The target was a hemoglobin-like oxygen-binding protein.

Target sequence: MLNKLKSKLLGNDQQKGNYQSHLSPSQSPYDRMGKDKVMLLANAFYDEMENNTDAEELHSIHPQPMNAIRVKFFEFLSGWLGGPDLFAEKYGHPRLRARHLPFAIDHKMYEQWMLCMTIALDKVLADDPVLKADLRAKFDQLAAHMINQ

Starting minibinder sequence: MIKLTPEERAALEYILEIELMPMYYDPDDPEEAAAEAAIDRAAEIIERFSPEERAEYSRRKRAANRERRRRYRESR

Co-folded model of the target and the binder:
């Protein structure tokens, strides 16, 4: 029973970094970026949320200060991009869709999330436009899947 | 209206009032562990909702977001 429930709650395999690259199936986004660029991406995302007034609605529902969420987002991205599954080692499977159910996630929040991520990708992956486009598309699918309004 | 036990009502009302995102928190900090448990419990309850119950709860979630936005603006 418990194992079946955990499996069902964790059944959103699309959210576990099931990324498929247009370049090489054996080279994950994490392998191409390295730990440092994945960490820069996580921080650039939240820097944009904190400083871009066009993300105010999204920012307003985040706890302050956002130091801990930056680390947790890096840990999530590591596994999601094909690197070490640091988030799962600490917290278990992320269960992102289920965890968003108690909160109102509308289309405007999705738009602001994608605004922050697009700018962050532009900053961190300027030298790899193919990977940047692929990741932007995958993040768009992820963010849209969280809409519950 | 949504028919809830007293425990279920308290769990959902708590989530509507907290200033936390659906992020994962440090399980070794007692307050953060409580936030983790509260989010998990609320999600379990909501997963059982009918479409009508989800619509009613959605109105409450949007009102909570308006209150969060108001507090955000006052703190700036």
């Amino acid at each position: 029973m418990l194992n079946k429930l955990k499996s069902k709650l964790l059944g959103n395999d699309q959210q576990k970094g099931n990324y498929q690259s247009h370049l090489s199936p054996s080279q994950s986004p994490y392998d191409r970026m390295g730990k440092d660029k994945v960490m820069l991406l996580a921080n650039a995302f939240y820097d944009e949320m904190e400083n871009n007034t066009d993300a105010e609605e999204l920012h307003s529902i985040h706890p302050q200060p956002m130091n801990a969420i930056r680390v947790k987002f890096f840990e999530f991205l590591s596994g999601w991009l094909g690197g070490p599954d640091l988030f799962a080692e600490k917290y278990g499977h992320p269960r992102l869709r289920a965890r968003h159910l108690p909160f109102a996630i509308d289309h405007k929040m999705y738009e602001q999330w994608m605004l922050c991520m697009t700018i962050a990708l532009d900053k961190v992956l300027a030298d790899d436009p193919v990977l940047k486009a692929d990741l932007r598309a995958k993040f768009d699918q992820l963010a849209a899947h969280m809409i519950n309004q | 209206m949504i028919k809830l036990t007293p425990e279920e009502r308290a769990a959902l009302e708590y989530i509507l009032e907290i200033e936390l995102m659906p992020m994962y928190y440090d399980p070794d900090d007692p307050e953060e562990a409580a936030a983790e448990a509260a989010i998990d419990r609320a999600a379990e309850i909501i997963e059982r909702f009918s479409p009508e119950e989800r619509a009613e709860y959605s109105r409450r979630k949007r009102a909570a977001n308006r209150e969060r936005r108001r507090r955000y603006r006052e703190s700036r």

All structures and effects described here were computed, not measured, and real binding may differ.

## Mutant 1: E19P and M23W

In the binder's loop, Glu19 had grazed target Pro63, and the Met23 backbone had hydrogen-bonded to target Arg99. Together, the replacements were predicted to strengthen binding, and this mutant became the parent, the design on which further changes were made.

Pro19 rested against target His62 and Pro63. Trp23 kept the backbone bond, added a hydrogen bond to target Tyr46, and settled among target Ile69, Lys72, Phe73, Phe76, Phe87 and Leu96. Filling this largely hydrophobic pocket probably helped, although neither replacement was tested alone.

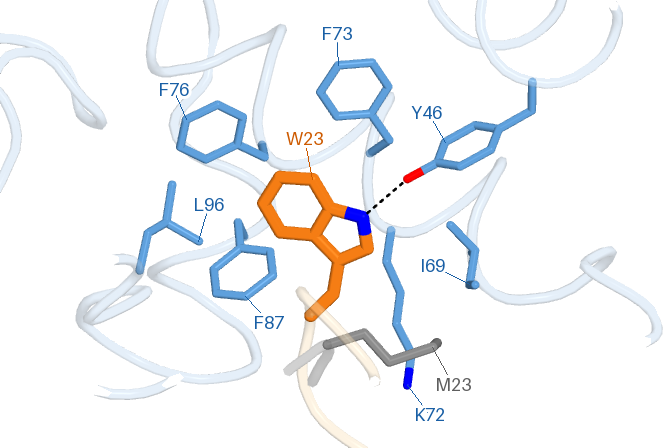
M23W among target Tyr46, Phe73, Phe76 and Leu96, with the old side chain gray, the new one orange and target residues blue. Here and below, any dashes link polar atoms that lie close in one sampled model; a bond that most other predictions lack is treated as absent in the text.

## Mutant 2: W23F and Y24F

Binder Trp23 had filled the pocket, while its loop neighbor Tyr24 lay against target Phe87 and Tyr91. With phenylalanine at both positions, computed binding went down. Both rings kept the hydrophobic contacts, but Phe23 could not hydrogen-bond to target Tyr46. That loss, the smaller ring or the missing Tyr24 hydroxyl may have been responsible.

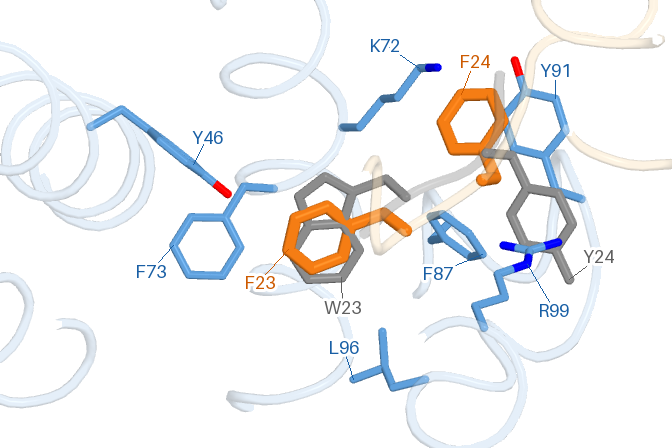
W23F and Y24F with target Tyr46, Lys72, Phe87 and Tyr91.

## Mutant 3: E36Q and E47H

On the binder's second helix, Glu36 had formed a salt bridge with target Arg99, and Glu47 had just reached target Leu101. By the model, this mutant was far less likely to bind. Gln36 made only a hydrogen bond to Arg99, and His47 found no lasting partner. Removing negative charge near the target's arginines was a plausible cause.

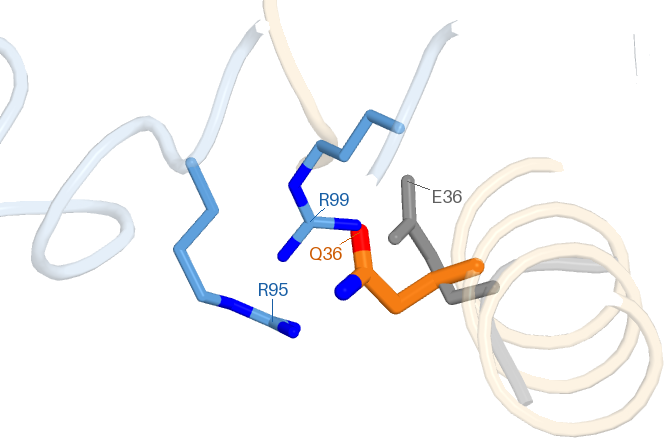
E36Q beside target Arg95 and Arg99.

## Mutant 4: P22V and R41I

Pro22 in the binder's loop had touched target His62 and bonded through its backbone to target Arg99. Arg41, on the second helix, had no stable contact. The pair was predicted to boost binding and was carried forward.

Val22 kept the backbone bond and nestled against target Arg99, His100 and Phe103, whereas Ile41 stayed off the interface. Better loop packing seemed the likelier explanation, but an indirect effect of Ile41 remained possible.

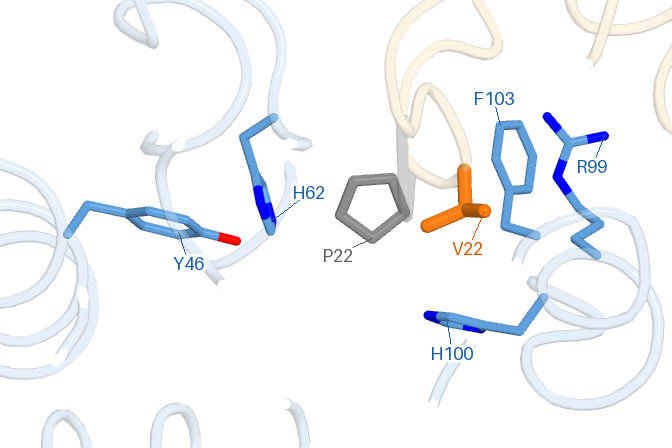
P22V with target His62, Arg99, His100 and Phe103.

## Mutant 5: L20K and R68F

Binder Leu20, in the loop, had contacted target Ile61 and Phe103, sharing a backbone hydrogen bond with Ile61. Arg68, on the binder's third helix, had leaned on the same isoleucine. Computed binding fell sharply. Lys20 still touched Ile61 but lost the bond and Phe103, while Phe68 only brushed target Ser60. A charged side chain probably suited this hydrophobic patch poorly, though either replacement could have contributed.

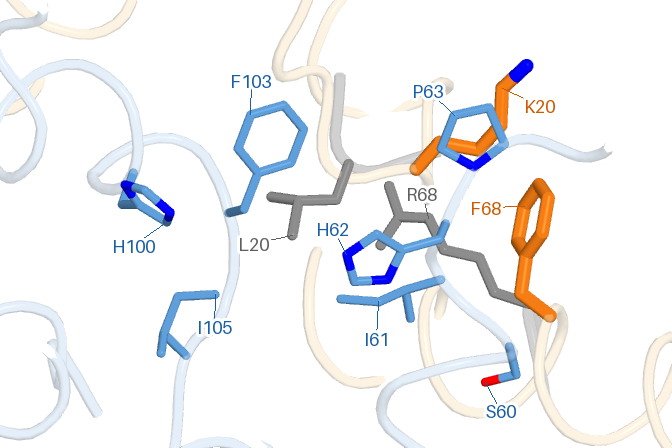
L20K and R68F around target Ser60, Ile61 and Phe103.

## Mutant 6: W23M and Y57M

In the parent, Trp23 had occupied the aromatic pocket, and Tyr57 on the third helix had met target Pro102. The two methionines were predicted to weaken binding greatly. Met23 lay against target Arg99 instead of the pocket, and Met57 made no consistent contact. Flexible chains apparently could not stand in for the broad rings.

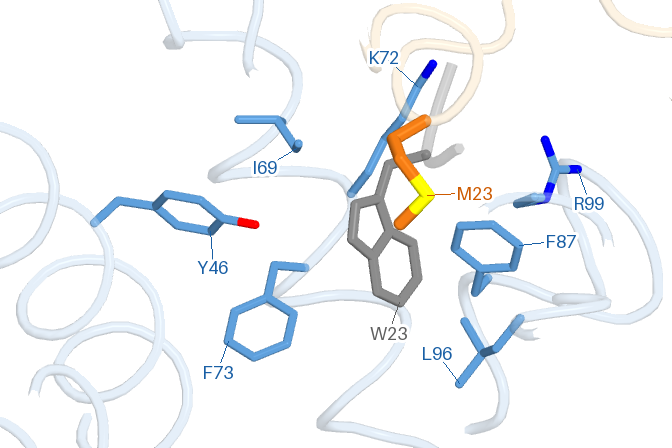
W23M with target Ile69, Phe73, Phe87, Leu96 and Arg99.

## Mutant 7: S58L and R62M

From the binder's third helix, Ser58 had skimmed target Gln149 and Arg62 had hydrogen-bonded to it. The model made this mutant much less likely to bind. Both new side chains reached target Ala104, but the Gln149 bond vanished, and binder Lys61 lost its hold on target Leu101 and Pro102. The added nonpolar contact seemingly did not repay the lost hydrogen bonds.

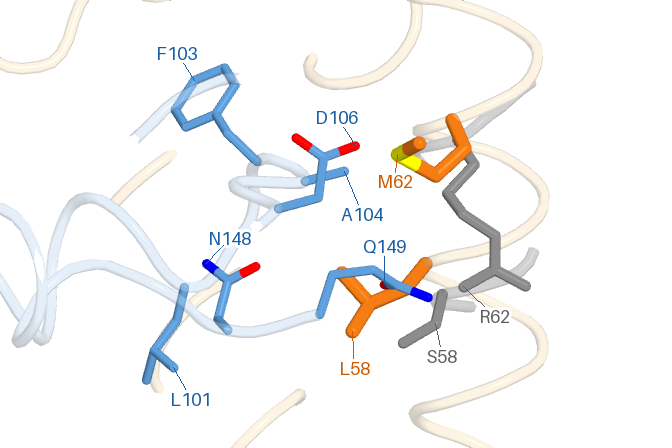
S58L and R62M near target Leu101, Ala104 and Gln149.

## Mutant 8: Y25V

Tyr25 in the binder's loop had touched target Phe87, Tyr91, Pro94 and Arg99, hydrogen-bonding to Arg99 and the Pro94 backbone. Computed binding went up with valine, and this mutant became the parent.

Val25 retained only the contacts with Phe87 and Tyr91, so contacts alone did not explain the gain. A compact, branched residue may have fitted the loop with less strain.

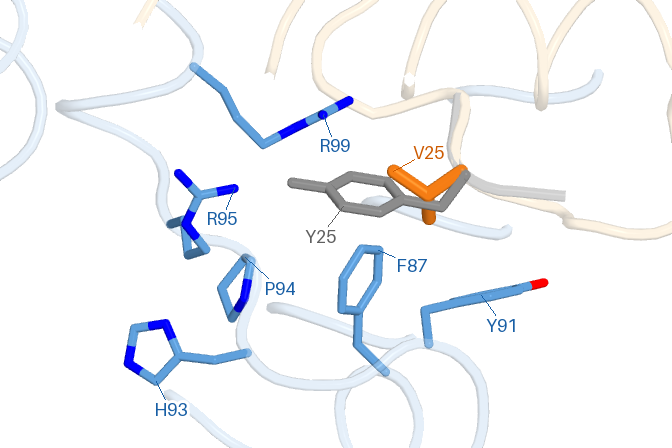
Y25V with target Phe87, Tyr91, Pro94 and Arg99.

## Mutant 9: Y24V and K61L

In this parent's loop, Tyr24 lay against target Pro63 and Ile69. Lys61, on the third helix, ran along target Pro102, Phe103 and Ala104 and hydrogen-bonded to the target's Leu101 backbone. The replacements were predicted to diminish binding severely. Val24 scarcely reached the target, and Leu61 kept only Pro102 and Phe103. Losing the ring's reach, the lysine's hydrogen-bonding tip or both probably accounted for this.

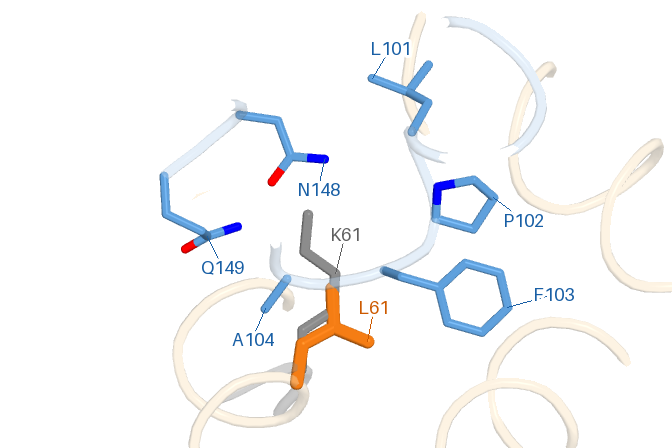
K61L beside target Leu101, Pro102, Phe103 and Ala104.

## Mutant 10: A42L

Ala42, on the binder's second helix, had sat against target Pro102. Leucine here was predicted to weaken binding. It touched the same proline, but binder Ala43 lost that contact, and the salt bridge to target Arg99 passed from binder Asp40 to Glu36. The extra bulk may have nudged a closely fitted helix.

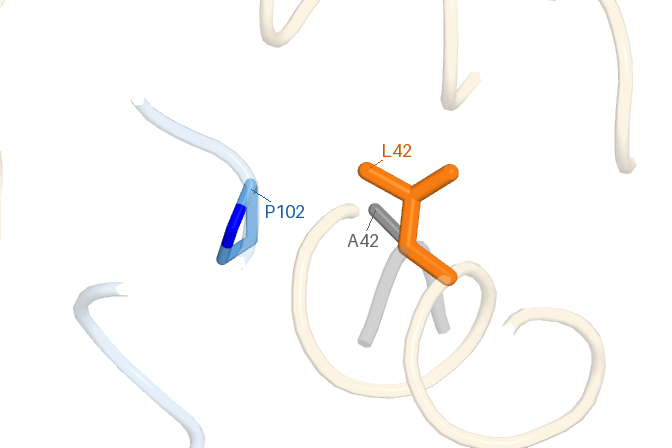
A42L next to target Pro102.

## Mutant 11: P19Y and W23F

Within the binder's loop, Pro19 had rested on target His62 and Pro63, and Trp23 had filled the pocket. This mutant was far less likely to bind, by the model. It could not be placed reliably on the target, so its contacts were unknown. Loosening the loop while shrinking its anchor was one possible cause.

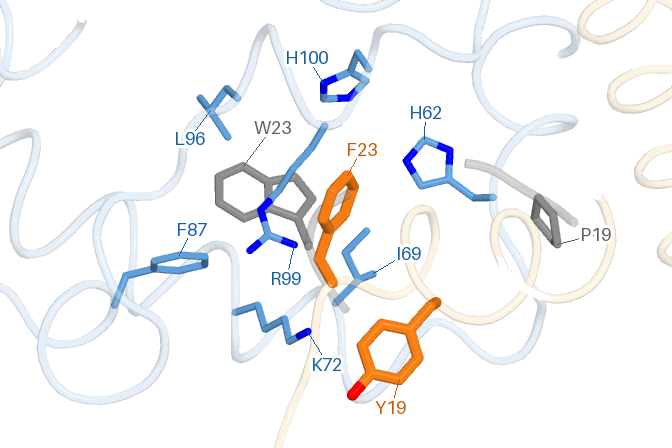
P19Y and W23F with target His62, Ile69, Phe87 and Leu96.

## Mutant 12: L20S and A42M

The parent's loop residue Leu20 had covered target Ile61, Phe103 and Ile105, while its second-helix Ala42 adjoined target Pro102. Computed binding dropped steeply. Ser20 preserved the backbone bond to Ile61 but lost Ile105, and Met42 gained no new partner. Poorer hydrophobic coverage, crowding at position 42 or both could have been at work.

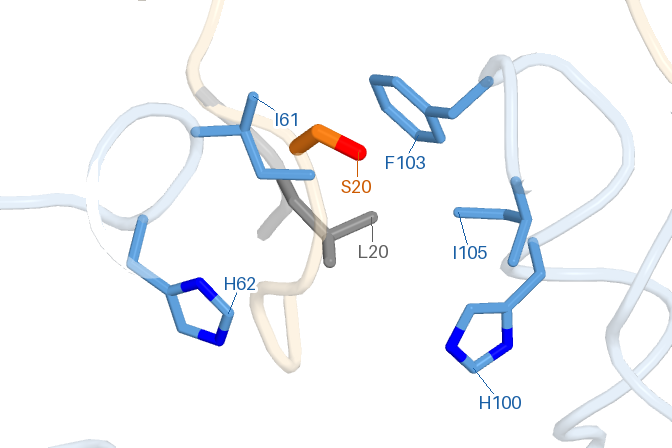
L20S with target Ile61, Phe103 and Ile105.

## Mutant 13: R68S

Arg68, on the binder's third helix, had leaned on target Ile61. This single replacement was predicted to diminish binding greatly. Ser68 still touched Ile61, so the local contacts offered little explanation. The binder's loop, however, lost contacts with target His62, Pro63 and Phe73, suggesting that arginine had helped to seat the whole binder.

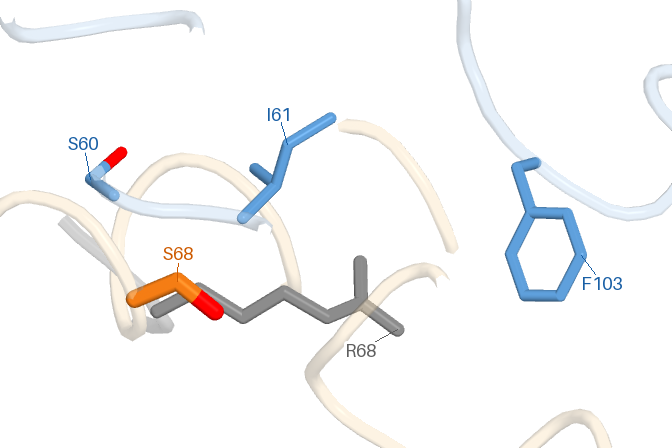
R68S near target Ser60, Ile61 and Phe103.

## Mutant 14: P19L and V25S

In the parent's loop, Pro19 had met target His62 and Pro63, and Val25 had met target Phe87 and Tyr91. A large fall in computed binding followed the replacements, and no dependable bound arrangement emerged. As in mutant 11, proline's rigidity may have been missed, but polar serine was also an unlikely match for the aromatic patch.

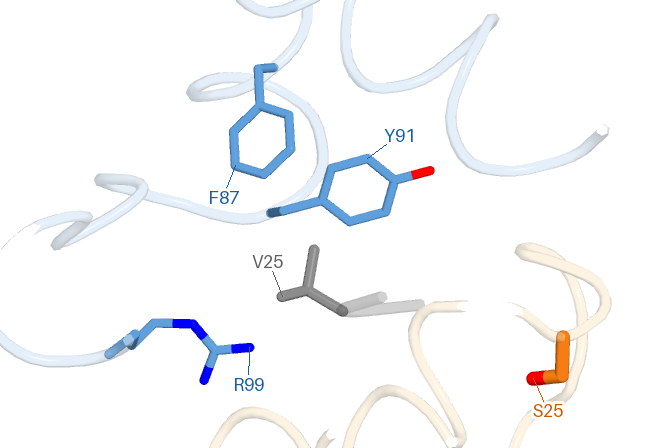
V25S laid onto the parent's pose, beside target Phe87, Tyr91 and Arg99.

## Mutant 15: V22G and R62Q

Binder Val22 had tucked against target Arg99, His100 and Phe103, and third-helix Arg62 had bonded to target Gln149. The pair was predicted to weaken binding severely. Gln62 kept its hydrogen bond, whereas Gly22 lost its backbone bond and hardly contacted Arg99. Glycine probably left a gap and a floppier loop, though the lost charge at position 62 may also have mattered.

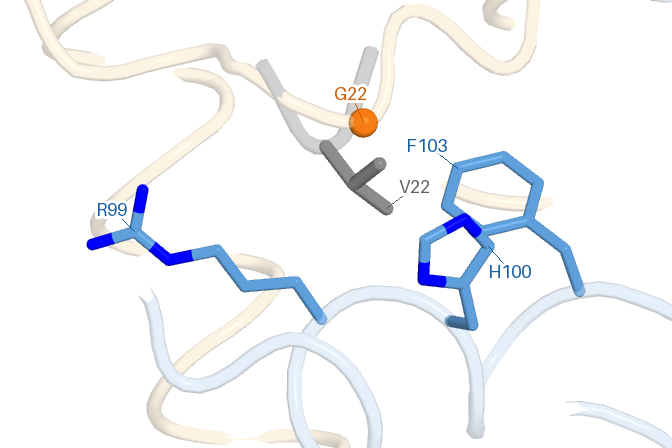
V22G with target Arg99, His100 and Phe103.

## Mutant 16: E47K and R69K

Glu47 on the binder's second helix had touched target Leu101, and Arg69 on the third had formed salt bridges with target Glu56 and Glu57. With lysine at both, computed binding went down. Lys47 kept its contact, but Lys69 bridged only to Glu57. Arginine's broader charged group may have spanned the glutamates better, although the charge reversal at position 47 was not tested separately.

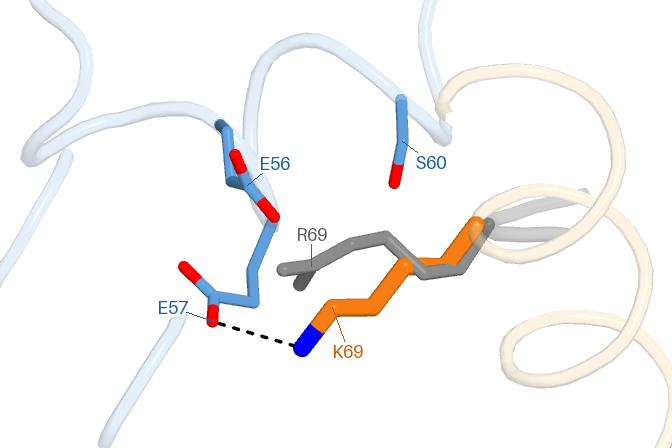
R69K with target Glu56, Glu57 and Ser60.

## The resulting design and the target's preferences

Mutant 8 was the best design overall. It carried E19P, P22V, M23W, Y25V and R41I, and was predicted to bind far more strongly than the starting design.

Final sequence: MIKLTPEERAALEYILEIPLMVWYVDPDDPEEAAAEAAIDIAAEIIERFSPEERAEYSRRKRAANRERRRRYRESR

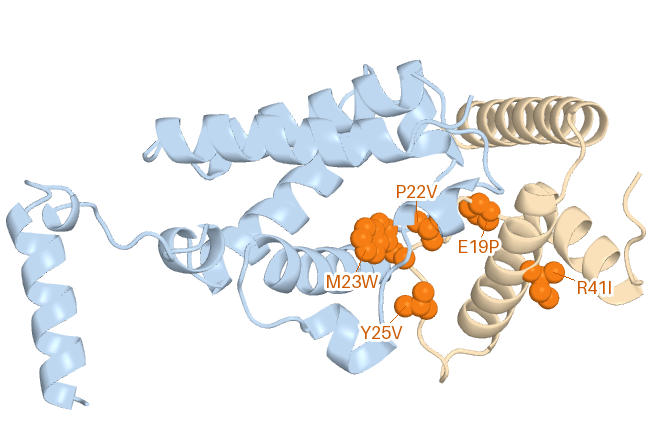
The final complex, with the target pale blue, the binder pale orange and side chains that differ from the start as orange spheres.

The predictions favored a hydrophobic binder loop, anchored by Trp23 in the pocket around target Phe73, Phe76, Phe87 and Leu96. Around it they favored rigid Pro19, nonpolar Leu20 and Val22 against target Phe103, aromatic Tyr24, and compact Val25 against target Phe87 and Tyr91.

On the binder's second helix, the preferred pattern was acidic residues facing target Arg95 and Arg99, with small Ala42 against target Pro102. On the third, it was Tyr57 on that proline and long, basic side chains: Lys61 for the target's Leu101 backbone, Arg62 for its Gln149, Arg68 for its Ile61, and Arg69 for its Glu56 and Glu57.

The model disfavored shrinking the tryptophan, putting polar residues or glycine at the loop's hydrophobic positions, enlarging position 42, and removing the helices' hydrogen bonds or salt bridges. Only positions 25, 42 and 68 were changed singly, so the other preferences remained inferences from paired replacements.